The target is a GntR family transcriptional regulator from Bifidobacterium.

Target sequence: MTFSIDHASPIPAFDQISMQIDGLIRSGLLEPGTELPSIRRLSQDLNVSTGTVRHAYAELESRGLIITSPGRAARVAPKSKMSCDVLAAIQCLVEAARKKNVDLNATQSVLTTMWSMR

Starting nanobody, numbered sequentially along the chain: QVQLQESGGGLVQPGGSLRLSCAASGSSFRIYEMGWYRQVPGKERELVATITSGGSTYFADSARGRFTISRGNAKNTVYLQMNNLKPEDTAVYYCWSFGLSGGLTTTWGQGTQVTVSS

Predicted complex (target, then binder):
């Protein structure tokens, strides 16, 4: 099953994986200390190479979002969640966009533009 | 899509025991980790214990030594055995899961009340 990886996307598979996990961690949906699946298990479930998953985990570690150590599973790092006020604003945006049937691409385009105006 | 159903909450005297259960159901999902969080009114939700599909466990300091978490024989079921309960264990206990369901995601149960009072 490849439902979480878009192989037609110009975004490399390892980036798609790291972005999904990054979002779960920063949103607080994955709490500090949560164990991530093994590289082998996730690569099988996503139907990607182990090298792809290893690369995604390395990117997350370099961002300080997970902790890895030899012989132990990767875990979500402490103090990785966004501030509550920023998360609340994002949640309000998502809810409003969904109510008005504004898709993710459109929402992202507007957000990028507004960010640049600062 | 994953649904989580908790059971086993209730009123218990200090020093007593309770066993919480949680079953995951739905279609097209895989579970990497399940566990329990609890929330006291006016406080943030806090981790109690988690268990991976491979059997690795993690406990918050407040639960270590008094609580155990186990997987059931039934597919995607976990139990939290709570012994030597104290009034400060009074909270709503939420089942939690992390896995694949349309993508990498987390899911919460509806919560079950545990009250420790004489």

All structures and outcomes here are computed predictions, untested by experiment.

The first step swaps the binder's Arg30 to Ile in CDR1, where the arginine forms a salt bridge with the target's Asp45. The binder with Ile30 is a stronger predicted hit and becomes the parent. Isoleucine still rests against Asp45 and also reaches the target's Phe3, while the binder's Trp96 loses contact with the target's Thr34. A compact nonpolar side chain seems to suit this spot better than a long charged one.

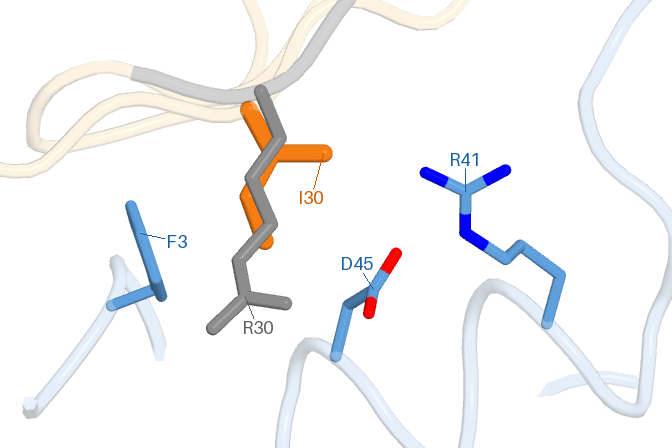
Arg30 to Ile, with the old side chain gray, the new one orange, and the target's Phe3, Arg41 and Asp45 blue. In every panel, a dashed line is a polar contact in that particular model; the text goes by what most predictions agree on, which may be fewer bonds.

Next comes Ser56 to Leu in CDR2, where the serine only grazes the target's Glu35. With this swap, predicted affinity falls. Leucine merely brushes the target's Glu35 and Arg75, so it probably adds a greasy group among charges without gaining useful packing.

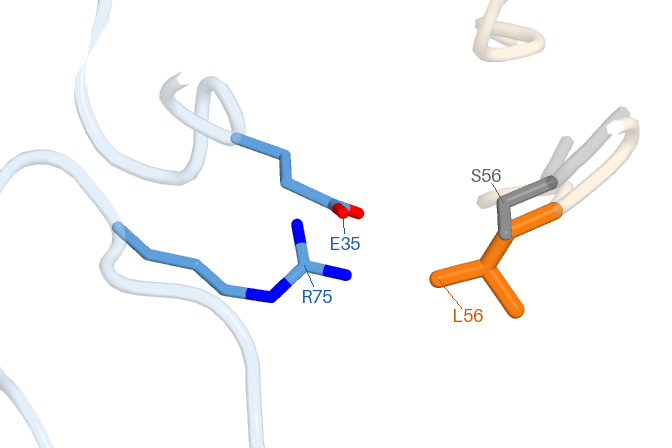
Ser56 to Leu near the target's Glu35 and Arg75.

Tyr32 to Leu changes a CDR1 residue that lies against the target's Pro37, Arg41, Leu42 and Asp45 and hydrogen bonds to Asp45. The predicted effect is much weaker binding. The variant has no reliable modelled pose, perhaps because leucine supplies neither the broad ring nor the hydroxyl.

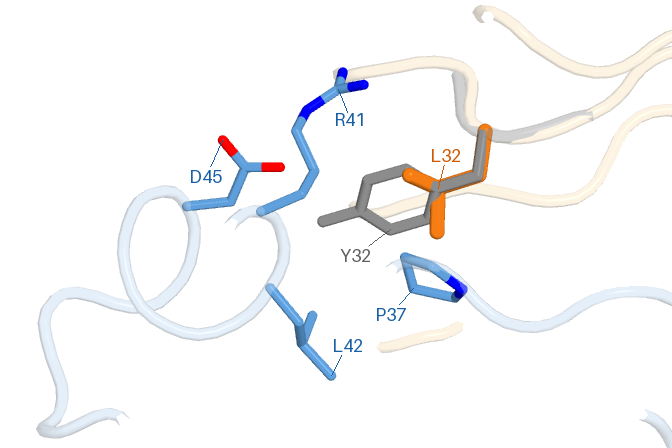
Tyr32 to Leu, overlaid on the parent's pose by the target's Pro37, Arg41, Leu42 and Asp45.

Ile30 to Val shortens the side chain that contacts the target's Phe3 and Asp45. The binder with Val30 is predicted to be comparable to the parent, which keeps Ile30. Valine only skims the target's Arg41 and Asp45, so reaching Phe3 may not be the whole reason for the gain over arginine.

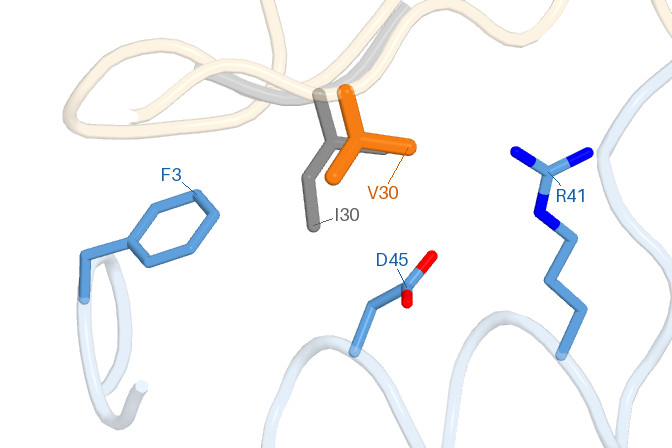
Ile30 to Val beside the target's Phe3, Arg41 and Asp45.

In CDR3, Thr106 to Ser removes a methyl group from a residue resting on the target's Leu29. Modelled affinity drops. Serine hydrogen bonds to the Leu29 backbone, and the binder's Glu33 and Trp96 pick up the target's Glu35 and Thr34, respectively. These gains apparently do not repay the lost nonpolar packing.

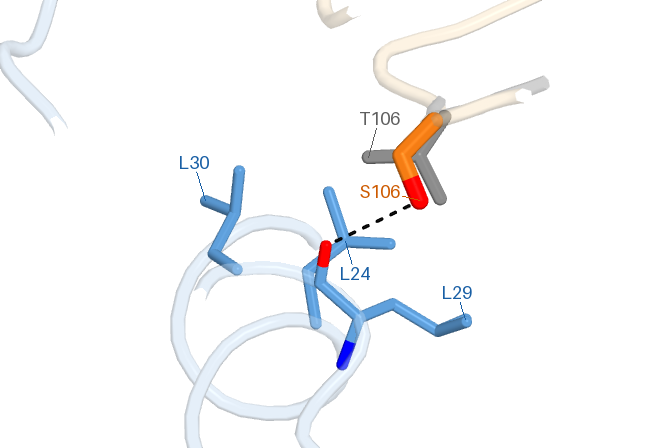
Thr106 to Ser near the target's Leu24, Leu29 and Leu30.

The next step combines Ser28 to Tyr, Tyr32 to Ser and Leu104 to Asp. Ser28 grazes the target's Phe3, Tyr32 holds the patch around Asp45, and Leu104 sits against the target's Gln20 and Ile21. Binding is expected to be far weaker. No dependable pose emerges. Losing the ring and putting a charge against Ile21 are both plausible causes, but they cannot be separated.

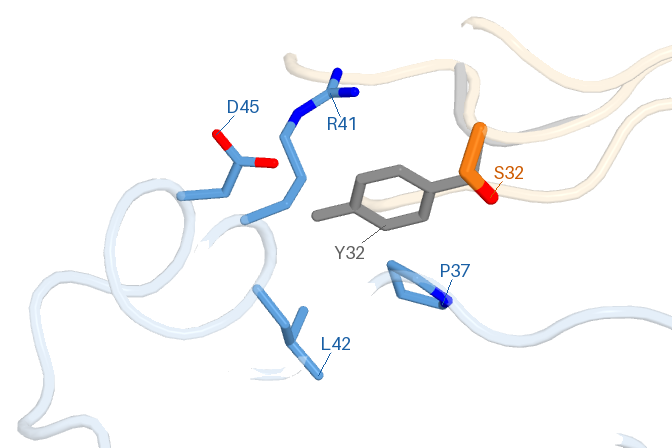
Tyr32 to Ser, overlaid on the parent's pose by the target's Pro37, Arg41, Leu42 and Asp45.

Tyr32 to Asp puts a short acid in place of the ring that meets the target's Arg41 and Asp45. This binder is a much weaker predicted hit. Its placement is uncertain. Aspartate could in principle pair with Arg41, but it probably leaves the patch uncovered and may repel Asp45.

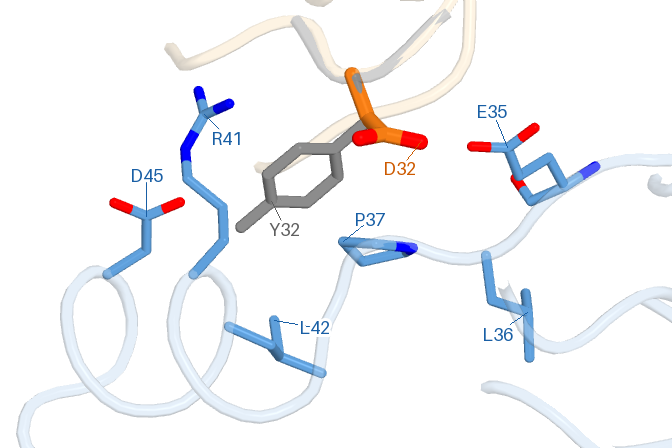
Tyr32 to Asp, overlaid on the parent's pose by the target's Pro37, Arg41 and Asp45.

Leu104 to Ile reshapes a CDR3 residue that contacts the target's Gln20 and Ile21, with a backbone hydrogen bond to Gln20. Predicted affinity rises, and this design becomes the parent. Isoleucine keeps those contacts and adds the target's Ile17. Branching closer to the backbone seems to fit this helix face better.

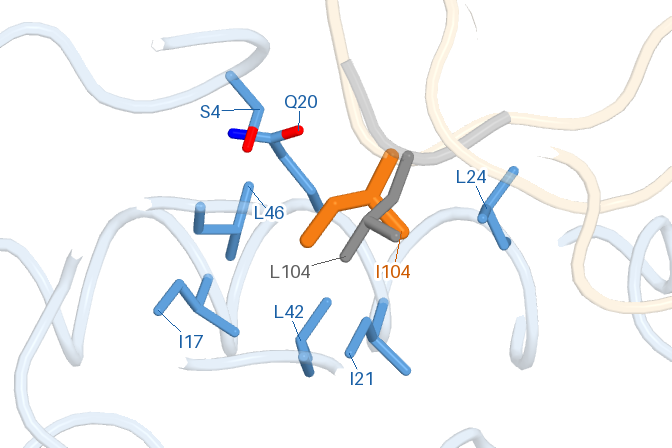
Leu104 to Ile against the target's Ile17, Gln20 and Ile21.

Tyr32 to Leu is now tried in this parent, where the tyrosine still spans the target's Pro37, Arg41, Leu42 and Asp45. The computed result is far weaker binding. Again no convincing pose appears, suggesting that Ile104 cannot make up for the missing tyrosine.

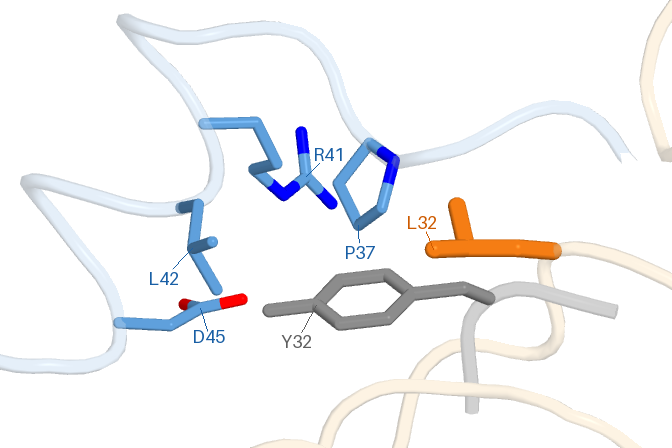
Tyr32 to Leu with the target's Pro37, Arg41, Leu42 and Asp45.

Ile31 to Leu, Phe98 to Tyr and Thr105 to Ser come together. In CDR3, Phe98 nestles against the target's Leu30, Leu36 and Pro37, while Ile31 and Thr105 lightly touch the target's Arg41 and Leu24, respectively. The binder with these swaps is predicted to be a much weaker hit. It has no trustworthy pose. A hydroxyl may be unwelcome in the nonpolar site around Phe98, though either other swap could be responsible.

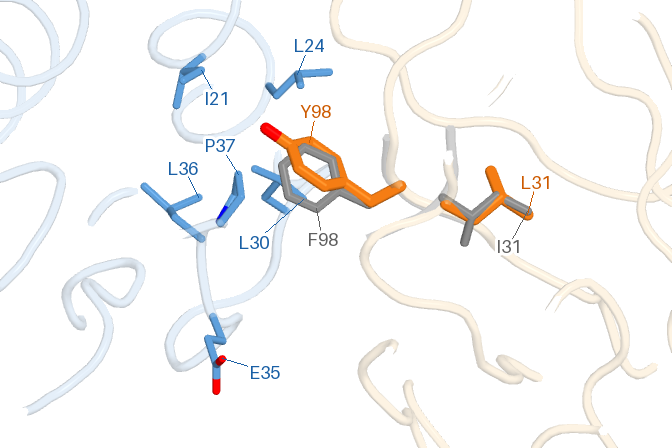
Phe98 to Tyr and Ile31 to Leu, overlaid on the parent's pose with the target's Leu30, Leu36 and Pro37.

Leu100 to Thr alters a CDR3 residue set against the target's Phe3, Asp45 and Leu46. Computed affinity falls sharply. Threonine retains only Asp45, and the binder's Ile30, Ser53 and Ile104 lose the target's Phe3, Arg41 and Ile17, respectively. Binder residues 104 to 106 form new hydrogen bonds with the target's first three residues, but these apparently cannot replace a hydrophobic anchor.

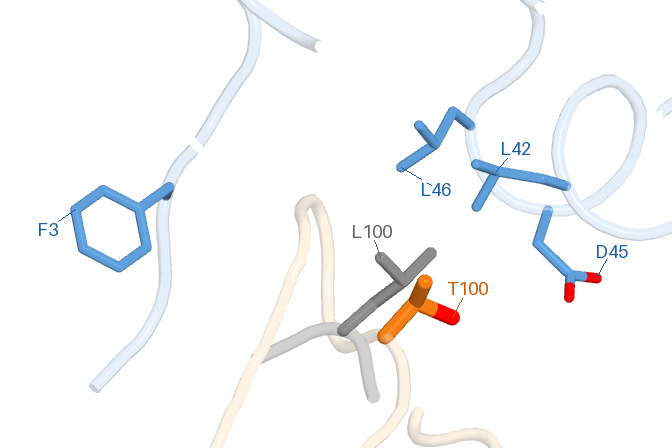
Leu100 to Thr among the target's Phe3, Leu42, Asp45 and Leu46.

Another step joins Ile30 to Met, Gly102 to Val and Gly103 to Phe. Ile30 contacts the target's Phe3 and Asp45, and both glycines lie lightly against the target's Phe3 and Ser4. The expected effect is a large loss of binding. The complex cannot be modelled with confidence. CDR3 may need the flexibility or small size of glycine, although no swap is isolated.

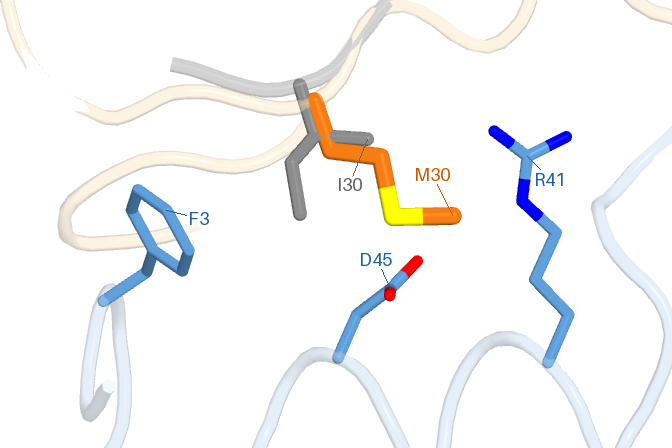
Ile30 to Met, overlaid on the parent's pose by the target's Phe3, Arg41 and Asp45.

Phe98 to Leu replaces the ring that sits on the target's Leu30, Leu36 and Pro37. The binder with Leu98 is a far weaker predicted hit. No reliable pose is found. Since leucine is also hydrophobic, the ring's size and flat shape probably matter.

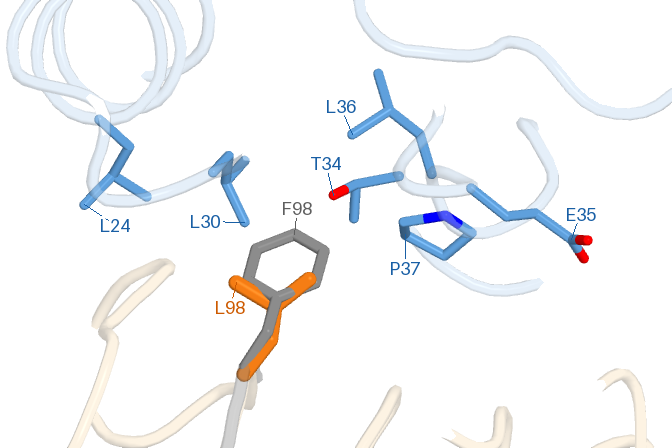
Phe98 to Leu, overlaid on the parent's pose by the target's Leu30, Leu36 and Pro37.

Ile31 to Phe enlarges a CDR1 residue that only brushes the target's Arg41. Predicted affinity drops steeply. The pose becomes uncertain, and the old contacts do not explain why. The ring might disturb the loop that carries Tyr32.

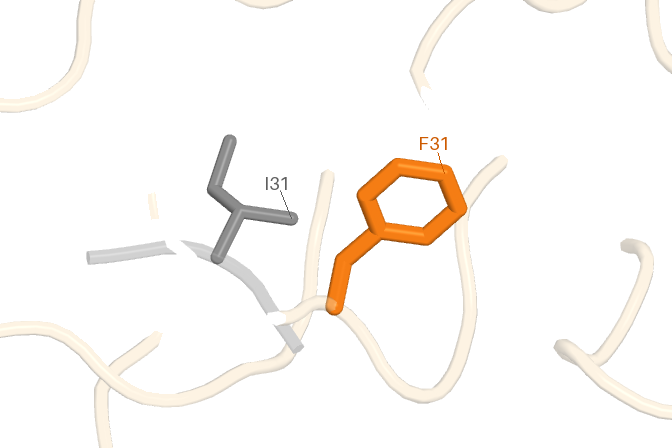
Ile31 to Phe, with no target residue close enough to be drawn.

The following step makes Ser28 to Asp, Tyr58 to Lys and Trp96 to Tyr. Ser28 grazes the target's Met1 and Phe3, Tyr58 in CDR2 has no steady partner, and Trp96 leans on the target's Leu30. Binding is expected to get stronger, and all three swaps pass into the parent. Asp28 now settles against Phe3. Lys58 skims the target's Pro32, Gly33 and Thr34, and Tyr96 skims its Leu29, Leu30 and Thr34. These mostly light contacts give no clear explanation, and no single swap can take the credit.

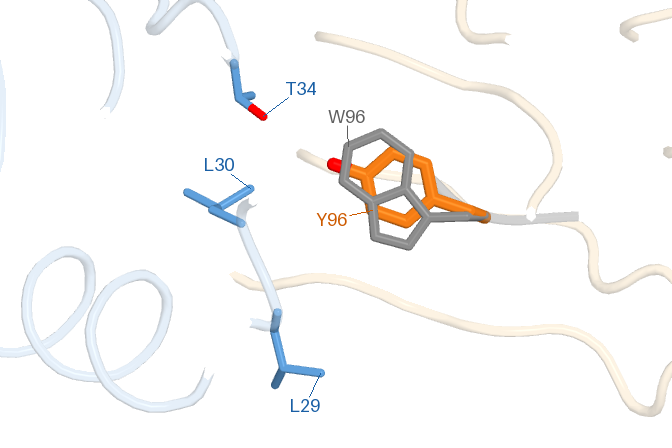
Trp96 to Tyr beside the target's Leu29, Leu30 and Thr34.

Asp28 to Glu, Phe98 to Leu and Gly103 to Leu are then combined. Asp28 rests on the target's Phe3, Phe98 covers the site around Leu36, and Gly103 grazes the target's Phe3, Ser4 and Gln20. This binder is a much weaker hit in the prediction. It lacks a credible pose. Leu98 had a similar effect alone, so it may be cause enough.

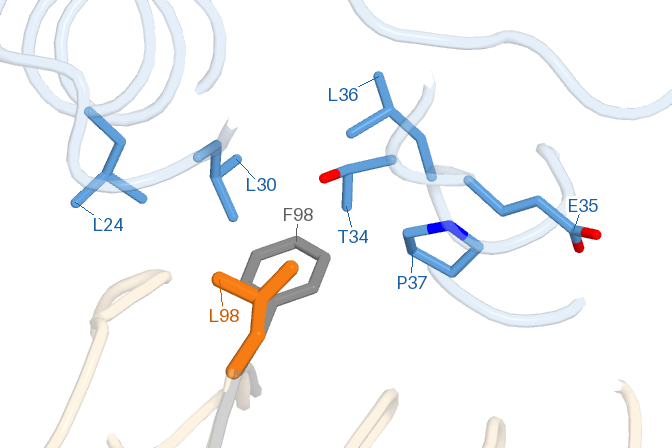
Phe98 to Leu, overlaid on the parent's pose by the target's Leu30, Leu36 and Pro37.

Tyr32 to His, Phe98 to Lys and Thr106 to Val change the residues lying on the target's Asp45 patch, its Leu36 site, and its Leu29 and Leu30, respectively. Modelled affinity falls a long way. No dependable pose remains. Altering both aromatic anchors, with a charge entering a nonpolar site, is a likely reason, but the swaps cannot be judged individually.

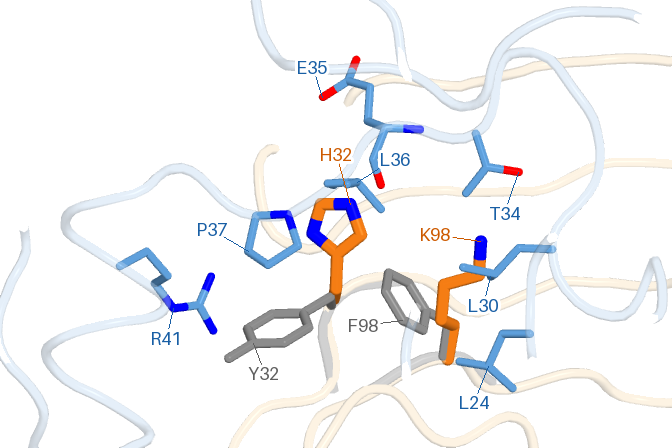
Tyr32 to His and Phe98 to Lys, overlaid on the parent's pose by the target's Leu30, Leu36, Pro37 and Arg41.

The best design carries Ser28 to Asp, Arg30 to Ile, Tyr58 to Lys, Trp96 to Tyr and Leu104 to Ile. It has a confidently modelled interface and is predicted to bind far better than the start.

Final sequence: QVQLQESGGGLVQPGGSLRLSCAASGSDFIIYEMGWYRQVPGKERELVATITSGGSTKFADSARGRFTISRGNAKNTVYLQMNNLKPEDTAVYYCYSFGLSGGITTTWGQGTQVTVSS

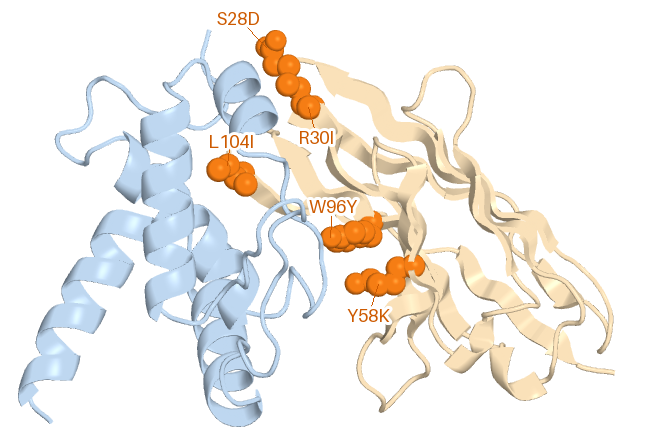
The final complex, with the target pale blue, the binder pale orange, and side chains that differ from the start as orange spheres.

The predictions favor a binder built on three anchors: Tyr32, with its ring by the target's Pro37 and Leu42 and a hydrogen bond to Asp45; Phe98, on the target's Leu30, Leu36 and Pro37; and Leu100, against the target's Phe3 and Leu46. Around these, they favor isoleucine at 104 for the target's Ile17 and Ile21, isoleucine or valine at 30, and threonine over serine at 106. Asp28, Lys58 and Tyr96 are supported only as a set. The binder's Ser53 and Glu44 also make modelled polar contacts with the target's Arg41 and Lys81, respectively, but neither was varied.

The predictions argue against shrinking the anchors, even when the replacement is hydrophobic, and against trading nonpolar packing for extra hydrogen bonds. They also disfavor phenylalanine at 31 and leucine at 56, and suggest caution about enlarging Gly102 or Gly103, which were changed only alongside other residues.